Making a minibinder better against a B12-binding domain-containing protein, one mutant at a time

The target is a B12-binding domain-containing protein, and the sequence here may be just one domain of it.

Target sequence: MSEGKSLEPGKNQSLFNERPIKILLAKPGIDGHDRGILVLAKAFRDAGMEVIYAGLLPTPEQVVDTAINEDVDVVALSLLNGAHMTVFKKVADLMKEKGVKDIAIVGGGTIPDADKPKLERMGISGNYGPGTQISVIIDHIRKRAEEVRKLKSAGQ
Starting minibinder: QLSRFAAYRLRIGDAIVIIDPEGDFYIYQPGRPPFLILMPRRPGESDEEFRRRAEEYLRRRLQ

The predicted pose of the binder on its target:
């Protein structure tokens, strides 16, 4: 048995598939559109994910601190009020400032098509609108969670 | 099956945990913003088994 070779990703994926993906779902800043994000939270739970809903956290700093303290796989940010470019960027910048590489950031809400490539360049993926099928969002979150969990395993 | 939970309250250290009828957990801690935790059920897991597992997990997480 070679120790390095016995750590094939397939073995780690087997363990990964047995542990629920952990998501921090947040509406940072002032946004009164809470009902849709709770529907998402419940759908994610029913899909086998552990969800922390931080809709009562008013600042990007609190979102990032919670994500790190809870050791989540994914931070899912949702805003319907148009403030996404400023707020999502601040979350991404804080993650980078703190040296966090193993937490994915997924965006969503009322996001104009022109903003999506800009968010992608900041490391914020998905960026789904309110009419997106939940299964599409779930599949994307699973992909991102798998990516960052590989980083957590490789960092040994 | 979510209707099986009566809303109830727990204290874990300084945290107050409120469990709603769906089995979701509202967490209130001194000096921290409150938040909600939704934990997935396991196949075939009873309400009591879920509650015990979730409470044990929360005790580790909140301490």
């Amino acid at each position: 048995m070679s120790e390095g070779k016995s750590l094939e990703p397939g073995k780690n994926q087997s363990l990964f598939n047995e542990r629920p993906i952990k998501i921090l779902l947040a509406k940072p800043g002032i946004d009164g559109h809470d009902r849709g994000i709770l529907v998402l939270a419940k759908a994610f739970r029913d899909a086998g994910m552990e969800v922390i809903y931080a809709g009562l956290l008013p600042t990007p700093e609190q979102v990032v601190d919670t994500a790190i303290n809870e050791d989540v796989d994914v931070v899912a940010l949702s805003l319907l009020n148009g403030a996404h470019m400023t707020v999502f960027k601040k979350v991404a910048d804080l993650m980078k400032e703190k040296g966090v590489k193993d937490i994915a950031i997924v965006g969503g809400g009322t996001i104009p098509d022109a903003d999506k490539p800009k968010l992608e360049r900041m490391g914020i993926s998905g960026n789904y609108g309110p009419g997106t099928q939940i299964s599409v969002i779930i599949d994307h979150i699973r992909k991102r969670a798998e990516e960052v969990r590989k980083l957590k395993s490789a960092g040994q | 099956q979510l209707s099986r939970f009566a809303a109830y309250r727990l204290r874990i250290g300084d945290a107050i945990v409120i469990i709603d009828p769906e089995g979701d957990f509202y967490i209130y801690q001194p000096g921290r913003p409150p938040f909600l935790i939704l934990m997935p059920r396991r196949p075939g897991e009873s309400d009591e088994e879920f509650r015990r597992r979730a409470e044990e997990y929360l005790r580790r997480r909140l301490q």

All structures and outcomes below are computed, not measured: the effect of each sequence change was inferred from how a structure prediction model rates the interface.

Take L36I/L38M/M39L as the first mutant. It is expected to improve binding. Binder positions 36 and 38 sit on a strand, and both keep their contacts: I36 still lies against target Y53 with a backbone H-bond to it, and M38 still covers target A41, K42, R45 and V51, with a backbone H-bond to V51. The visible change is in the loop at 39, where M39 only grazed target R45 and E50 but L39 settles against E50. That steadier contact may help, though the three edits aren't separated. All three carry forward.

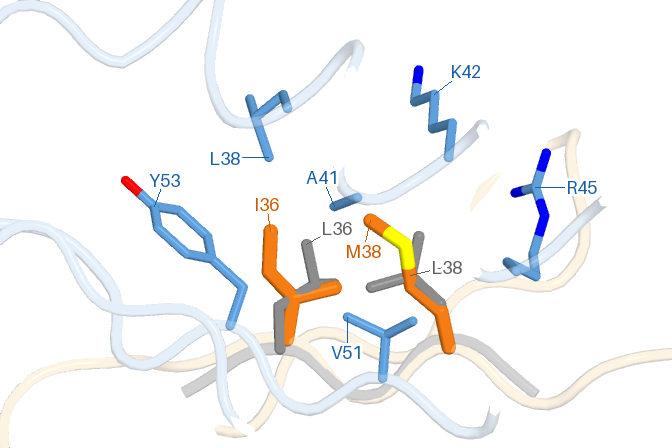
L36I and L38M in the binder, old side chains gray and new ones orange, with target residues L38, A41, K42, R45, V51 and Y53 in blue. Dashes in these pictures mark polar contacts in a single prediction; some don't hold up in repeat predictions, and the text doesn't count them.

Next mutant: E22D/D24N/P43A/R61L. Predicted binding call: weakened relative to the best design so far. Loop residue E22 forms salt bridges with target K42 and R45, while D22 keeps the one to K42. On the neighboring strand, D24's salt bridge to R45 becomes an H-bond from N24. Helix residue R61 loses its salt bridge to target E70, though L61 still touches E70. P43 has no steady contact either way. The likely reason is less charge pairing overall. None of these edits is kept.

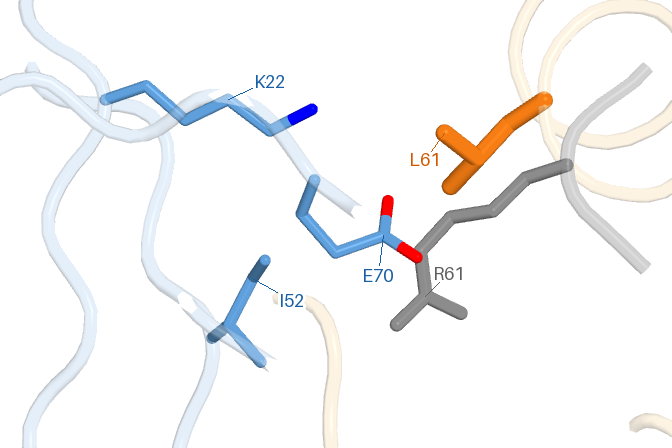
R61L in the binder, with target residues K22, I52 and E70.

E22D/I37K/L39R: a much worse binder, by prediction. The model no longer places this one confidently, so there are no new contacts to trust. In the best design so far, I37 lightly touches target V51 and I52 from its strand, L39 rests on E50, and E22 holds K42 and R45. A plausible problem is K37, which puts a charge beside two nonpolar residues. The edits are dropped.

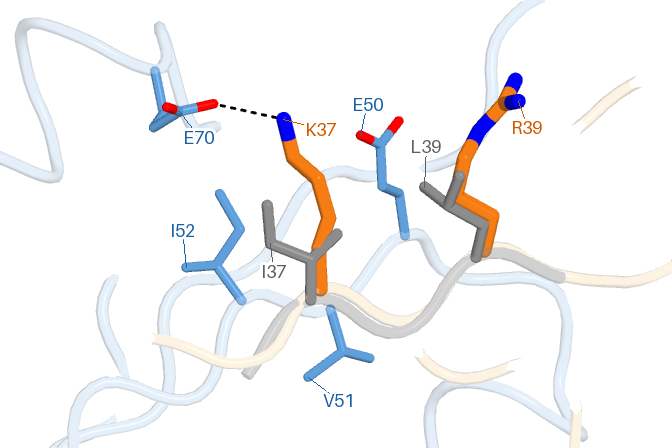
I37K and L39R in the binder, with target residues E50, V51, I52 and E70.

The mutant E22K/I36T/P40D/R61E is expected to weaken binding badly. It has no reliable predicted pose, so only the old contacts can be discussed: E22 with target K42 and R45, I36 against Y53, loop residue P40 against P20, G48, M49 and E50, and R61 paired with E70. E22K probably hurts, since it points a positive charge at two positive target residues. With four edits at once, the blame can't be divided. The best design so far stands.

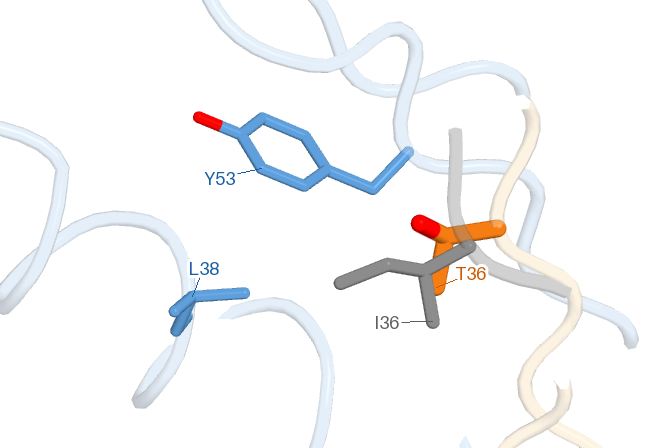
I36T in the binder, with the variant laid onto the earlier design's pose, and target residues L38 and Y53.

Mutation: E22F/F35V/R42F/R61H. Predicted binding call: strongly weakened relative to the best design so far. Here the new contacts can be read. F22 has no steady partner, so both salt bridges to target K42 and R45 are gone, as expected when an acid becomes a nonpolar ring. On the strand, V35 still covers I52 and adds A54. H61 swaps the salt bridge to E70 for an H-bond. Position 42 touches nothing steadily before or after. Elsewhere, M38 loses K42 and P40 loses P20. Nothing carries forward.

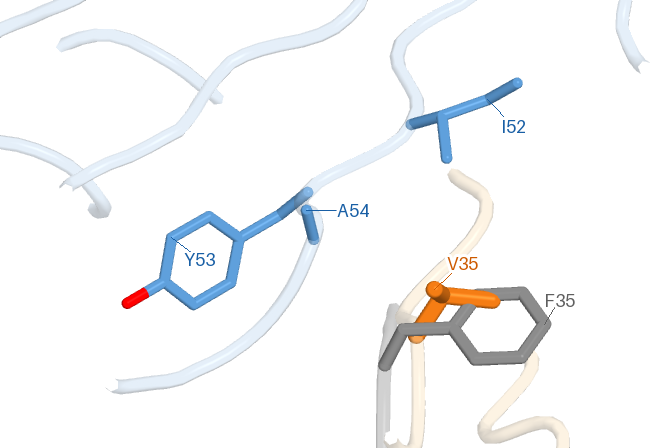
F35V in the binder, with target residues I52, Y53 and A54.

I37V/L39P/P40D: predicted to be a much worse binder. The modelled pose is too uncertain to read. The loop edits replace L39, which sits on target E50, and P40, which sits on P20, G48, M49 and E50. P40D gives up a nonpolar ring for a charged side chain, and that may cost the loop its fit. I37V is a small change at a position with light contact, but this mutant can't clear or blame it. The edits are discarded.

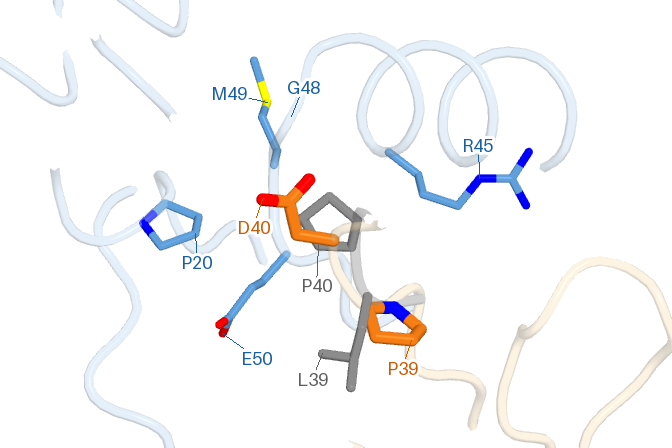
P40D and L39P in the binder, with the variant laid onto the earlier design's pose, and target residues P20, R45, G48, M49 and E50.

The mutant I36V/P40K/R42W is expected to weaken binding by a wide margin. Its complex isn't predicted with confidence either. I36 was lying on target Y53, P40 was covering P20, G48, M49 and E50, and R42 had no steady contact to lose. K40 could in principle attract the acidic E50, yet that doesn't rescue the mutant; losing proline's nonpolar surface is the likelier trouble. The best design so far is unchanged.

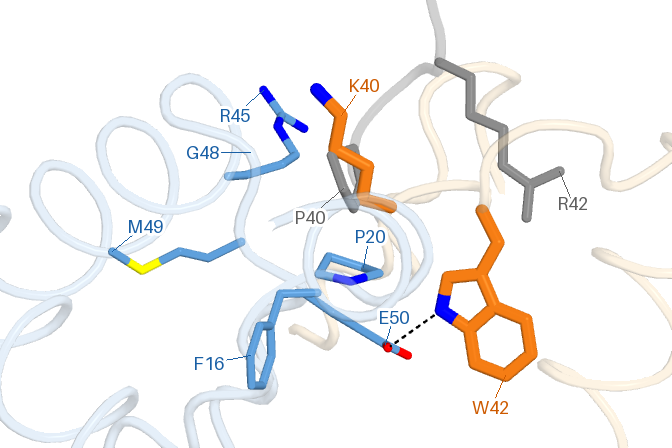
P40K and R42W in the binder, with target residues F16, P20, R45, G48, M49 and E50.

Mutation: E22D/D24R/R61H. Predicted binding call: far weaker than the best design so far. No trustworthy pose comes out. D24 had a salt bridge to target R45, E22 bridged K42 and R45, and R61 bridged E70. D24R reverses the charge facing R45, so repulsion there is a reasonable suspect, although the other two edits also touch charged contacts. None is retained.

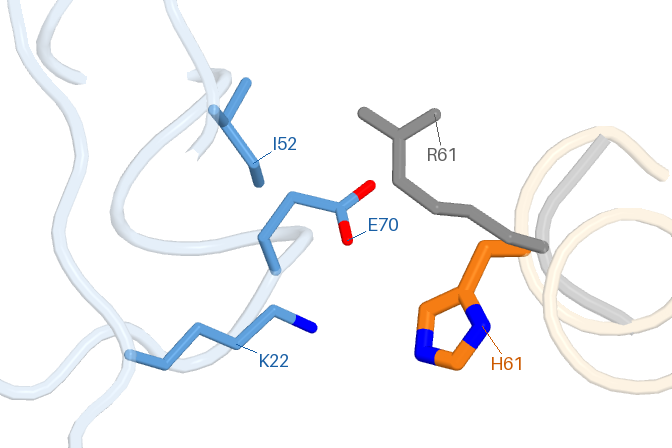
R61H in the binder, with the variant laid onto the earlier design's pose, and target residues K22, I52 and E70.

I36L/P40E/R61K: a much worse binder in the model's estimate, and one without a dependable pose. I36L merely restores the starting residue opposite target Y53, and R61K keeps the positive charge near E70. P40E is the more drastic swap, replacing a nonpolar ring with an acid right where target E50 sits, so it may matter most. That remains a guess, because the edits came together. They are not carried forward.

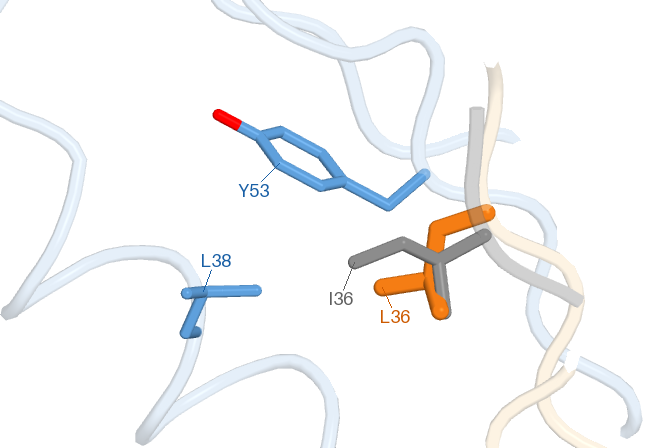
I36L in the binder, with the variant laid onto the earlier design's pose, and target residues L38 and Y53.

The mutant I36W/L39D/R42I/R61H is expected to weaken binding severely. The prediction doesn't settle on a confident complex. The old contacts at stake are I36 on target Y53, L39 on E50, and R61 bridged to E70; R42 had none that were steady. L39D likely hurts by bringing a negative charge up to the negative E50. The best design so far stays in place.

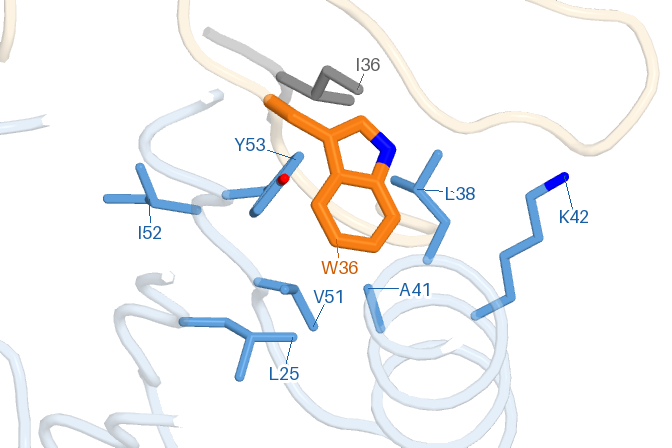
I36W in the binder, with the variant laid onto the earlier design's pose, and target residues L25, L38, A41, K42, V51, I52 and Y53.

Mutation: I37V/R51K/R61M. Predicted binding call: improved relative to the best design so far. On the helix, M61 gives up R61's salt bridge to target E70 but still lies against E70 and now also reaches I52. A nonpolar side chain meeting nonpolar I52 may explain part of the gain. V37 keeps a light touch on V51, and position 51 has no steady contact before or after. All three edits carry forward, without knowing which one matters.

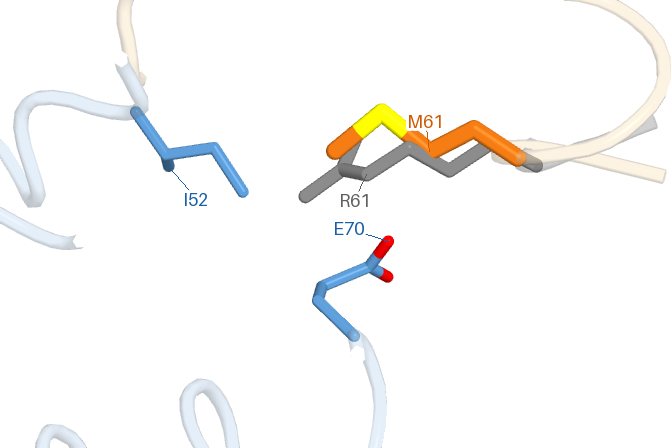
R61M in the binder, with target residues I52 and E70.

Q1S/F5I/F25A/Y26H: a better binder, by prediction. None of these positions, two in the N-terminal loop and two on a strand, has a steady target contact before or after the edits. The contacts therefore don't explain the result. All four edits are kept.

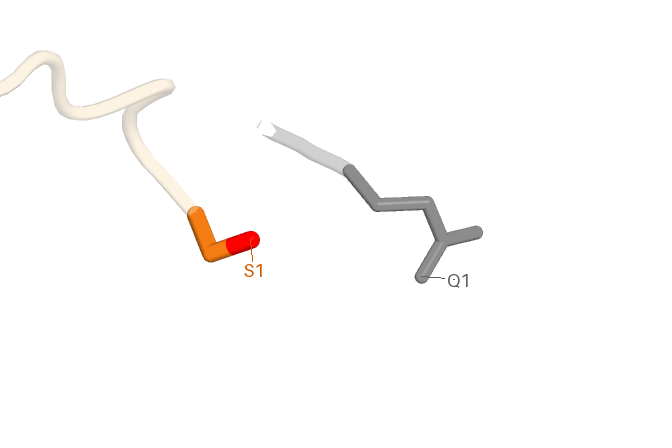
Q1S in the binder, with the old binder laid onto the new pose and no target residue close enough to be drawn.

The mutant L2I/E22D/D24N/V37T is expected to weaken binding strongly. D22 keeps a salt bridge to target R45 but loses the one to K42, and N24 has an H-bond to R45 where D24 had a salt bridge. T37 still makes light contact, now with V51 and I52, and I2 loses a faint touch on D46. Weaker charge pairing with K42 and R45 is the likeliest cause. The edits are dropped.

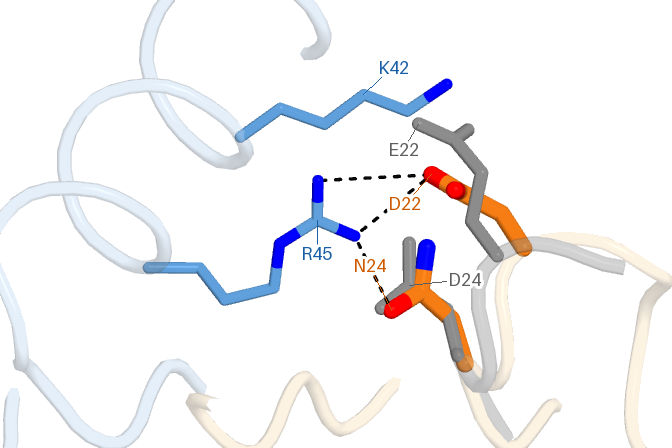
E22D and D24N in the binder, with target residues K42 and R45.

Mutation: P34L/F35W/L39E. Predicted binding call: greatly weakened relative to the best design so far. The new pose can't be relied on. Before the edits, P34 sat on target L56, F35 lightly touched I52, Y53 and A54, and L39 rested on E50. L39E sets an acid beside an acid, which probably repels. Whether the larger W35 also hurts can't be told from this mutant. Nothing is kept.

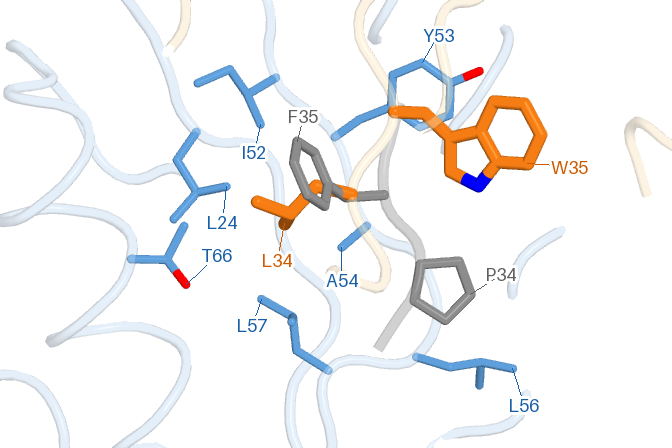
F35W and P34L in the binder, with target residues L24, I52, Y53, A54, L56, L57 and T66.

L2P/S3N/D47N: expected to be a better binder. L2 had a marginal touch on target D46, and P2 has no steady contact. Positions 3, in the N-terminal loop, and 47, on the helix, have none before or after. So the interface offers no explanation for the gain. All three edits carry forward.

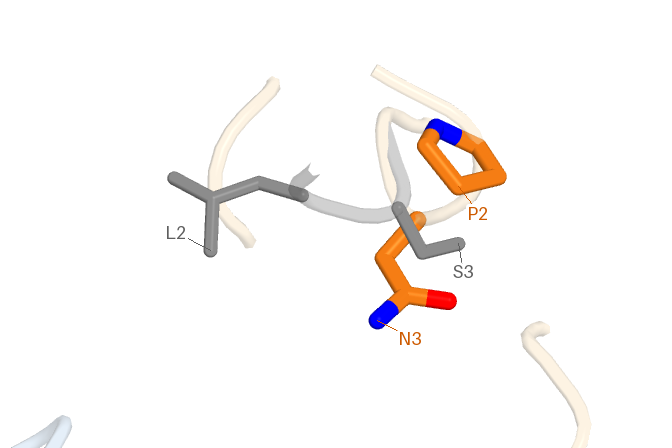
L2P and S3N in the binder, with the old binder laid onto the new pose and no target residue close enough to be drawn.

The mutant P33D/P40A/Y57F is expected to weaken binding heavily. P33 leaves target Q62, and D33 just brushes L56. A40 makes only light contact with R45, M49 and E50, where P40 sat firmly on G48, M49 and E50. On the helix, Y57 has H-bonds to K22 and E50; F57 lacks the hydroxyl, loses both, and touches I52 instead. E22 also loses some of its contact with K42. Those lost H-bonds probably contribute, but three edits share the result. The best design so far holds.

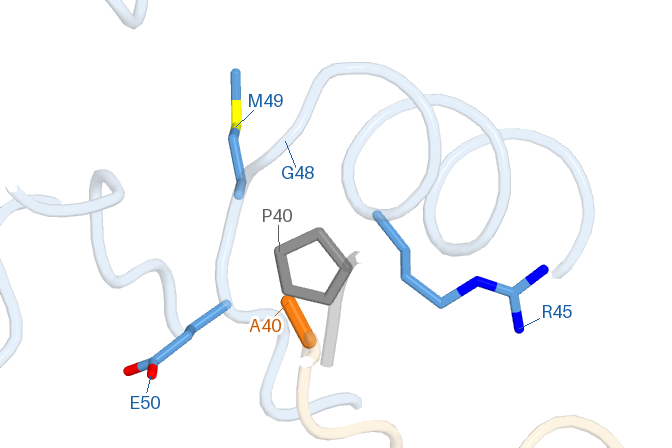
P40A in the binder, with target residues R45, G48, M49 and E50.

Mutation: P33E/F35H/P40K. Predicted binding call: much weakened relative to the best design so far. No firm pose is available. The edits replace P33 on target Q62, F35 on I52, and P40 on G48, M49 and E50. F35H may hurt by putting a more polar ring against nonpolar I52, though the loop edits could matter as much. None is retained.

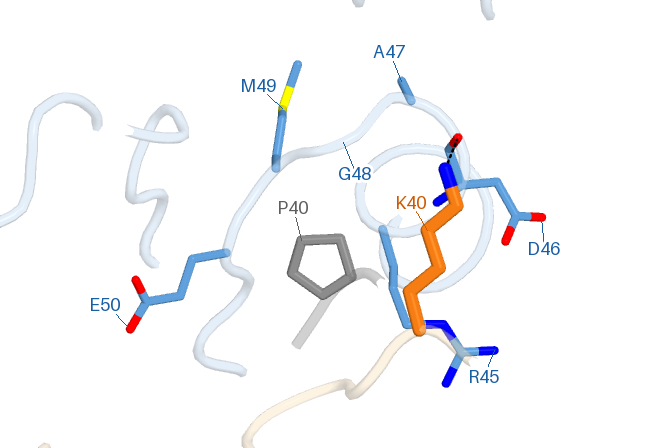
P40K in the binder, with target residues R45, D46, A47, G48, M49 and E50.

That leaves the mutant with L2P/S3N/D47N, built on the earlier kept edits, as the best overall. It is predicted to bind far better than the starting design.

Final design: SPNRIAAYRLRIGDAIVIIDPEGDAHIYQPGRPPFIVMLPRRPGESNEEFKRRAEEYLRRMLQ

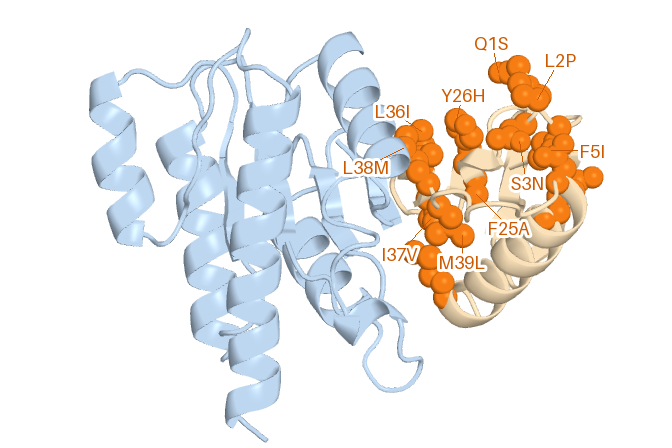
The whole final complex, with the target in pale blue, the binder in pale orange, and the side chains that differ from the start as orange spheres.

So what does this target seem to want from a binder? The predictions favor acids at binder positions 22 and 24, facing target K42 and R45. Glutamate looks safest at 22, since every mutant with aspartate, lysine or phenylalanine there ranks lower. At 24, aspartate is favored over asparagine or arginine, with the caveat that other edits always came along.

Keep the strand nonpolar where it meets the target: F35 by I52, I36 by Y53, and M38 over A41, K42, R45 and V51. Position 37 accepts isoleucine or valine, while the mutants with lysine or threonine do much worse. In the loops, the predictions favor P33, P34, L39 and P40. Aspartate, glutamate, lysine and alanine at 40 all appear in much weaker mutants, so avoid trading that proline for charge or for a smaller side chain.

On the helix, keep Y57 for its H-bonds to K22 and E50. At 61, methionine by I52 and E70 is favored, but leucine sits in a weaker mutant, so "any nonpolar residue" isn't a safe rule. Finally, edits away from the interface, near the N-terminus and at 25, 26 and 47, come with predicted gains that the contacts don't explain. They're worth exploring, but they don't teach a contact rule.